Student: The target is a DUF3786 domain-containing protein from a Nitrososphaeria archaeon: MISSYKKIFSPSLEEEILRSFEDLEKCEMLEASRRCGIVYLGDPEKKGCKRFVVNVLNKTFSVDIDKREVLDLILGKPAPKELSLIIVRYITYSTSGKVTDTWVTYEKIPGAKEYLELFRKLVIRPLVRVFGENPEKYEIVCKRLGGKKERLGGISYSFLFLPKIQLLTQLWKAGREEYSTPMANLSFNSSVKHYLSARDLLIVGKIMVEMMEAELKKIT

The starting minibinder is: MTKEEYRAMLQRMEKRLVDLLEELEYVHANPSGADYFTEESINAVMAQLRISIRNTRAELRALD

Modelled complex:
Amino acid sequence: MISSYKKIFSPSLEEEILRSFEDLEKCEMLEASRRCGIVYLGDPEKKGCKRFVVNVLNKTFSVDIDKREVLDLILGKPAPKELSLIIVRYITYSTSGKVTDTWVTYEKIPGAKEYLELFRKLVIRPLVRVFGENPEKYEIVCKRLGGKKERLGGISYSFLFLPKIQLLTQLWKAGREEYSTPMANLSFNSSVKHYLSARDLLIVGKIMVEMMEAELKKIT
Amino acid sequence: MTKEEYRAMLQRMEKRLVDLLEELEYVHANPSGADYFTEESINAVMAQLRISIRNTRAELRALD
């Protein structure tokens, strides 16, 4: 049983970020921007100006290839390391796959089996814990993060987490029967496997919940 | 946040918006299939920056 989140990184988060940048530097920058739906700001007449610009939800980041840094353009601060890893891996390792518009749960993603317990602990349980008794605040938080209400089961919101990575959060209130409890889920667009691995999507889910919790603190 | 911090945020976002507008002008002057896809991405980033600028200006005004 993998009960430690740190063990998903090999050998460490910091070393994975470095390796991902080393591999990104070898990519064809315009081709990478096209397959990922992001902006490349390279000027052939200016040295050391290799940057991508990318939205994550309603936030904007730059990826500075020369400095090996992911910067929150609004705050002027480095992005959190986990988000930096996800952004750089998204650009570097994605493949061209057919985009589909159906939703899949995490367990349906190739390679998800070994991360299922962590996904429950880091994504599902926190969603229930934080929002299960307060669906009105859940909706406010989803809207503040740029979510769109969906006509699906429960109280459903979809998000453009990265240009090719869509998330669906769902919250079900407890029923009126005794022992009924709230439920939640976080699902992905079915084409995510072409852009991020099951391990990476676990990290995405964790980041999403953390962003939702941070947004909730702003309104309470 | 202080007024100075909001002003710094505005300066960063406005500079990036100018950079993106220049890139969009280049894309328009040099049309191709790849340029159309890049134009869509540039427009998406600019749209979010404009929203962020508007919100930051509102916060700055509220500190008067």

Where do they meet?

Tutor: The binder's first helix lies against target Val39, Leu41, Leu73 and Ile74. Its connecting loop touches target Arg34 and Gly37, and its second helix reaches target Val53, Asn55 and Asn58. All structures and binding effects here are computed, not measured. Each trial mutates the baseline, the best design so far.

Student: I'm worried M9I+S41R might wreck binding. Should I be?

Tutor: Yes, binding is predicted to worsen, so the baseline stays. In the first helix, Met9 rests against target Ile74; in the second, Ser41 hydrogen-bonds to target Gly37's backbone and touches Ile38. The variant has no reliable pose. Arginine may be too bulky there, but either mutation could be responsible.

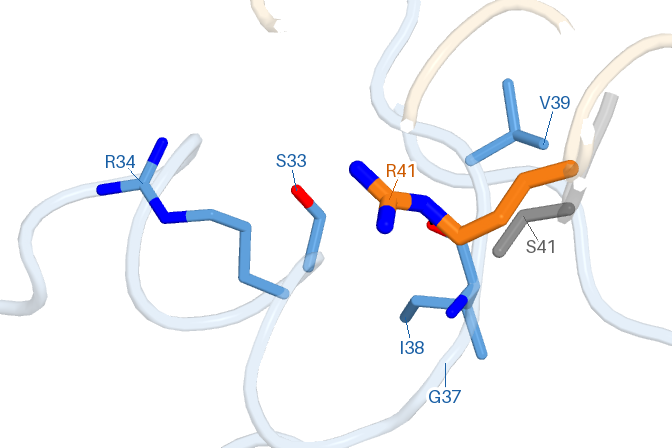
S41R near target Gly37 and Ile38, with the old side chain gray, the new one orange and target residues blue. In every panel, a dashed line is a polar contact in that particular model; the discussion ignores those that don't recur across predictions.

Student: Characterise the effect of Q48F on binding.

Tutor: Strongly favourable: predicted binding improves greatly, making this the baseline. Phe48, in the second helix, keeps glutamine's contact with target Asn55 and Asn58 but cannot hydrogen-bond to Asn58's backbone. The pose shifts: binder Arg16 leaves the like-charged target Arg51 and bonds to the backbone of Leu73 and Ile74, while binder Leu20 gains target Val53. That rearrangement may matter more than the ring itself.

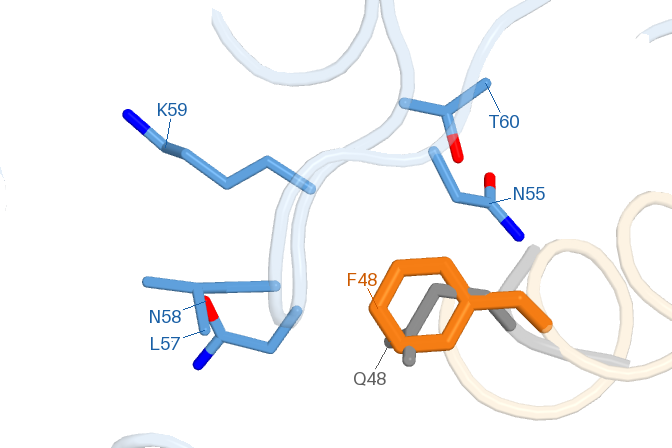
Q48F beside target Asn55 and Asn58.

Student: Should I expect V27I to boost binding?

Tutor: No, expect no real change, and Val27 stays. This first-helix valine sits against target Leu41, whereas isoleucine only grazes Leu41 and Lys46. The extra carbon apparently finds nothing useful to fill.

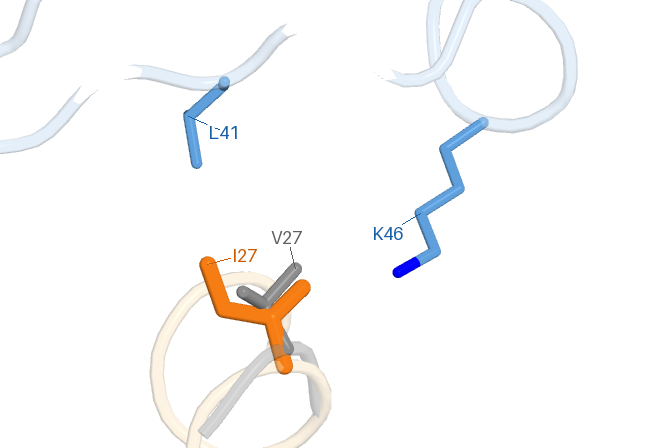
V27I near target Leu41 and Lys46.

Student: Can the V45F variant out-bind the baseline?

Tutor: No, it is predicted to fall short, and we keep Val45. This second-helix valine meets target Val53, and phenylalanine also reaches Val54, Asn55 and Thr60. But binder Arg16 loses its bond to target Leu73, and binder Ser41 loses target Ile38. The large ring may nudge the partners out of register.

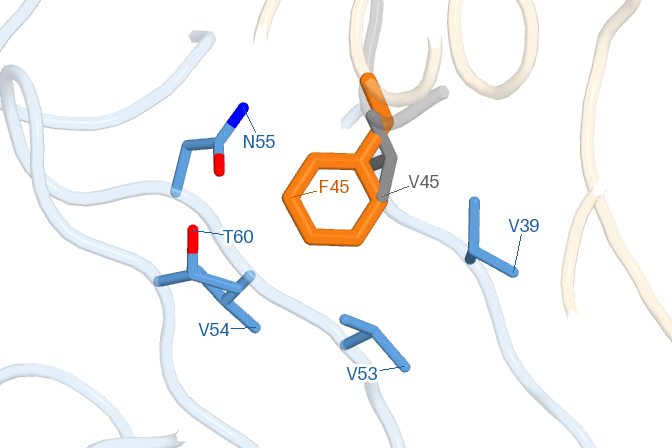
V45F among target Val53, Val54, Asn55 and Thr60.

Student: Quick question: does M13R+A34D make it bind better?

Tutor: Yes, predicted binding goes up, and both mutations join the baseline. In the first helix, Arg13 keeps methionine's contact with target Ile74 and adds a hydrogen bond to its backbone. In the loop, Asp34 keeps alanine's backbone bond with target Gly42 and touches Asp43 and Pro44, although Asp43 shares its charge. Arginine's new bond is a plausible cause, but neither mutation is tested alone.

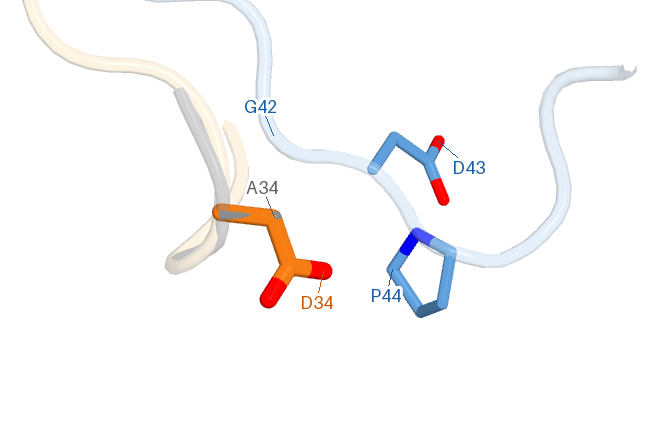
A34D beside target Gly42, Asp43 and Pro44.

Student: I'm worried F48Q could ruin binding. Should I be?

Tutor: No, it should enhance it, and Gln48 returns to the baseline. It lies against target Asn55 and Asn58, as phenylalanine does, and restores the hydrogen bond to Asn58's backbone. Perhaps, with Arg13 and Asp34 present, the pose no longer needs the ring, and an amide suits these polar neighbours better. A residue's value can depend on the rest of the design.

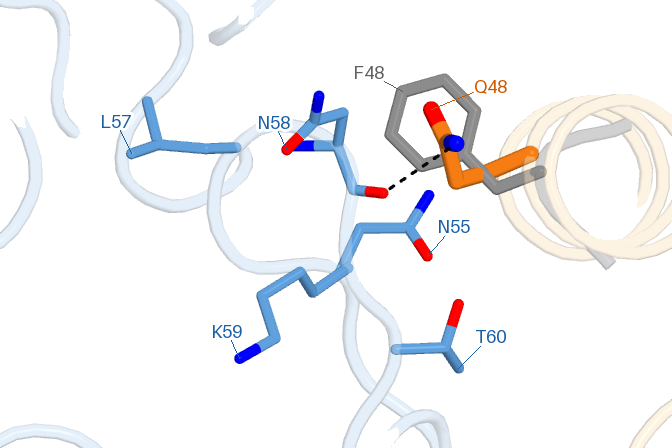
F48Q beside target Asn55 and Asn58.

Student: How would you characterise the effect of V45L?

Tutor: Neutral: modelled binding is essentially unaltered, so valine remains. Leucine keeps the contact with target Val53 and adds Val39. This hydrophobic patch seems to accept a slightly larger aliphatic side chain without rewarding it.

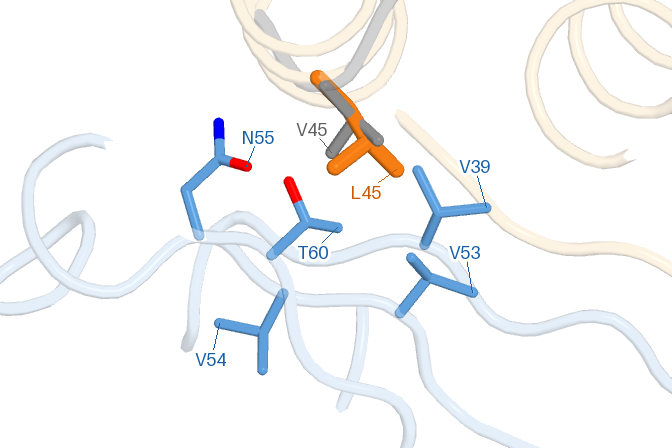
V45L near target Val39 and Val53.

Student: Should I expect a boost from L20M+E23Q?

Tutor: No, expect about the same binding, and the baseline holds. Both sit in the first helix. Met20 keeps leucine's contact with target Val53 and adds Leu73. Glu23 touches target Lys47 and forms a salt bridge with Arg51, whereas Gln23 hydrogen-bonds to Arg51 and touches Leu41. Either both swaps are mild or their effects cancel.

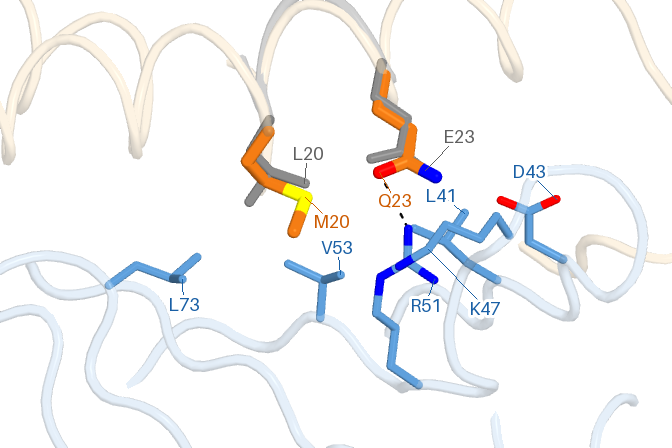
L20M+E23Q near target Leu41, Lys47, Arg51, Val53 and Leu73.

Student: Can Y36M+S41L out-bind the baseline?

Tutor: No, it comes out weaker in the predictions and is dropped. In the loop, Tyr36 lies against target Met29, Leu30 and Tyr40. Methionine keeps Leu30 and the backbone bond with Tyr40, but otherwise moves toward Ser33. Leu41 on the binder lacks serine's hydroxyl and loses the bond to target Ile38's backbone. Binder Ile42 and Val45 also lose target Val39 and Val53. Crowding at position 41 would fit the S41R trial too, though neither isolates it.

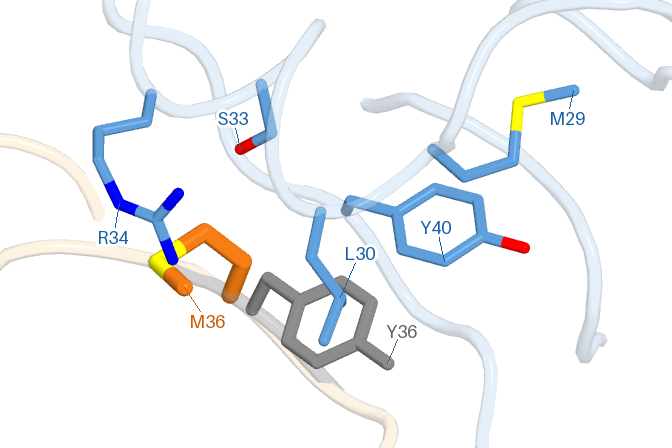
Y36M among target Met29, Leu30, Ser33 and Tyr40.

Student: Does V45I+Q48N improve binding?

Tutor: No, predicted binding stays about the same, so neither is kept. Ile45 adds target Val39 to valine's contact with Val53, as leucine does. The shorter Asn48 still touches target Asn55 and Asn58, and trades the bond to Asn58's backbone for bonds to Asn55 and Leu57's backbone. Either amide seems able to find partners here.

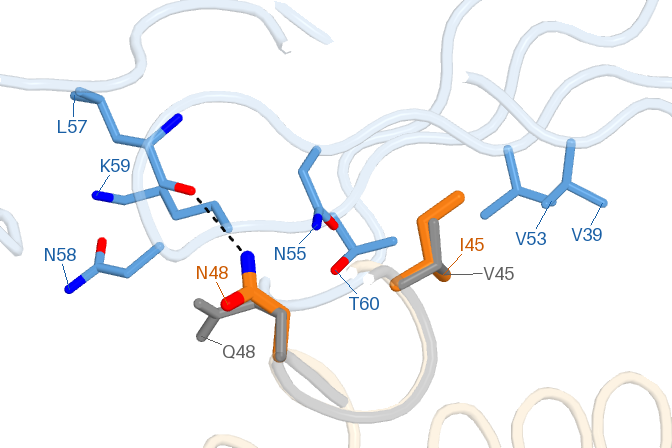
V45I+Q48N near target Val39, Val53, Asn55, Leu57 and Asn58.

Student: Should I worry that Y26E might wreck binding?

Tutor: No, it seems to leave predicted binding alone, and Tyr26 stays. Both side chains only brush target Lys46 from the first helix. Opposite charges probably offer little when they hardly meet.

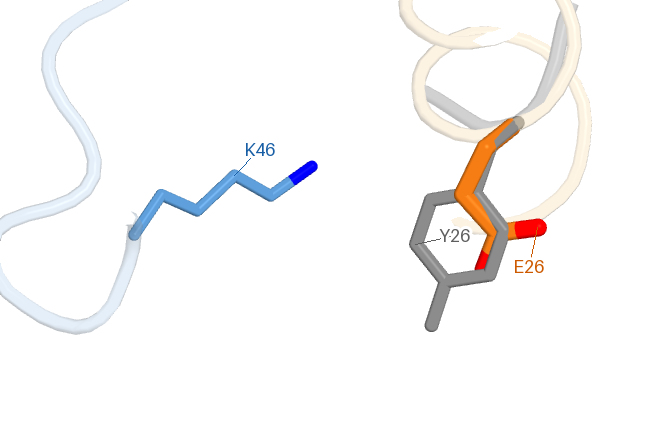
Y26E near target Lys46.

Student: Characterise what Y36L does to binding.

Tutor: Neutral: computed binding is much the same, and the baseline stands. Like tyrosine, leucine nestles against target Met29, Leu30 and Tyr40 and keeps the backbone bond with Tyr40. Elsewhere, binder Thr38 gains target Arg34, while binder Val27 loses target Leu41. Hydrophobic bulk appears sufficient here, without an aromatic ring.

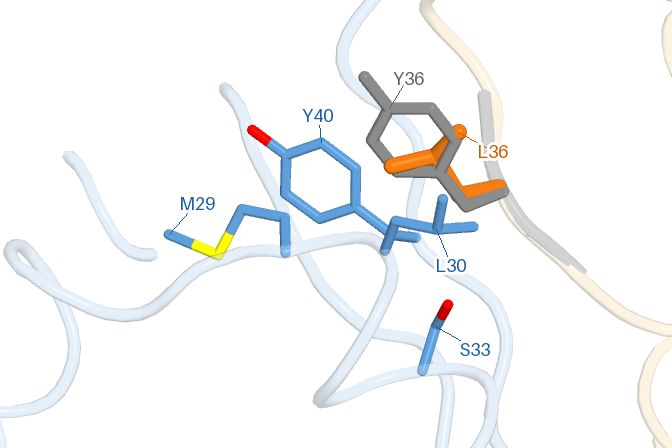
Y36L among target Met29, Leu30 and Tyr40.

Student: Should I expect D35Y to strengthen binding?

Tutor: No, expect little change, so Asp35 remains. This loop residue touches target Leu41 and hydrogen-bonds to Gly42's backbone. Tyrosine touches both but loses that bond. Binder Tyr36 gains a backbone bond to target Ser33, while Val45 loses target Val53, so gains and losses may balance.

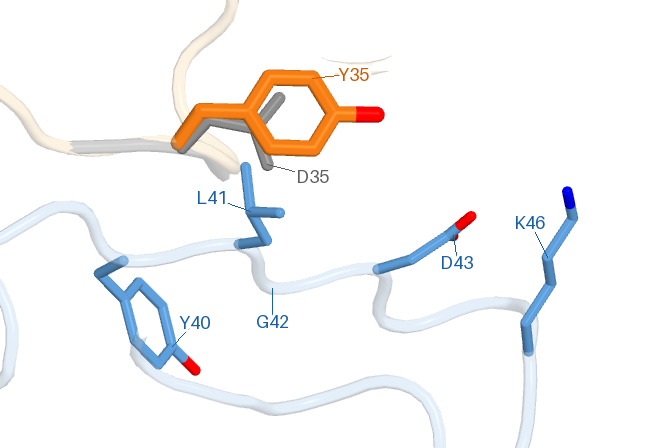
D35Y beside target Leu41 and Gly42.

Student: Can the Y26F+D35T variant beat the baseline?

Tutor: No, the prediction is a tie, and neither carries forward. Phe26 gives up tyrosine's faint contact with target Lys46. Thr35 stays against target Leu41 without the Gly42 bond, and binder Tyr36 again bonds to target Ser33. Binder Asp34 also escapes the charge of target Asp43, with no evident net benefit.

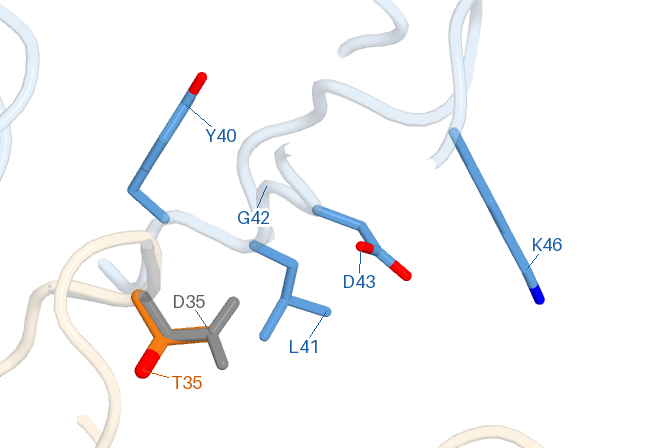
D35T near target Leu41 and Gly42.

Student: Quick question: does D35E make it bind better?

Tutor: No, modelled binding stays about level, and we keep aspartate. The longer glutamate retains target Leu41 but misses the Gly42 bond. Binder Tyr36 gains target Ser33, while binder Val27 and Asp34 lose target Leu41 and Asp43. Across these variants, Asp35's bond looks replaceable.

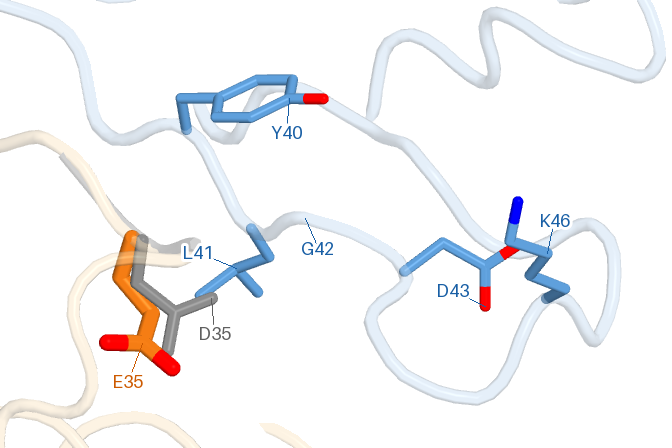
D35E near target Leu41 and Gly42.

Student: Which design comes out best overall?

Tutor: The starting sequence with M13R+A34D, which has a confidently modelled interface and is predicted to bind far better than the start: MTKEEYRAMLQRREKRLVDLLEELEYVHANPSGDDYFTEESINAVMAQLRISIRNTRAELRALD

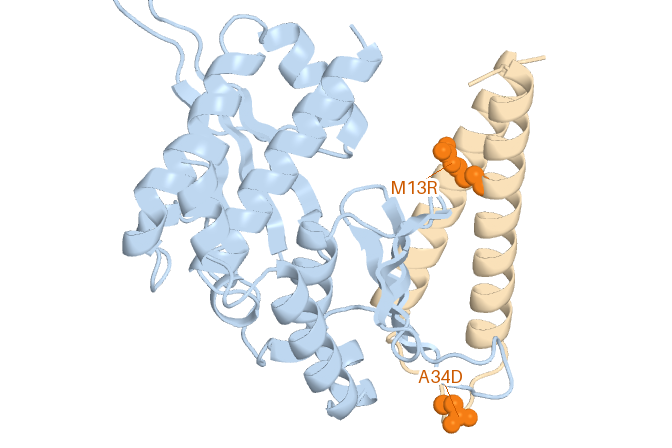
The final complex, with the target pale blue, the binder pale orange and the side chains that differ from the start as orange spheres.

Student: So what does this target want from a binder?

Tutor: The predictions favor a hydrophobic centre edged by hydrogen bonds to the target's backbone. Binder Leu20, Leu24, Val27, Phe37, Ile42 and Val45 cover target Val39, Leu41 and Val53, and position 45 suits a modest aliphatic side chain. Binder Arg13 and Arg16 supply long hydrogen-bond donors to the target's Leu73–Ile74 loop, with Arg13's benefit seen only alongside Asp34.

The binder's loop pairs its backbone with target Tyr40 and Gly42, with tyrosine or leucine at 36 against target Met29 and Leu30. In this background, position 48 favors an amide near target Asn55 and Asn58. Binder positions 26 and 35 tolerate varied chemistry.

The predictions argue against phenylalanine at 45 and, more tentatively because other mutations accompany those changes, against replacing the small, hydrogen-bonding Ser41 with something bulky.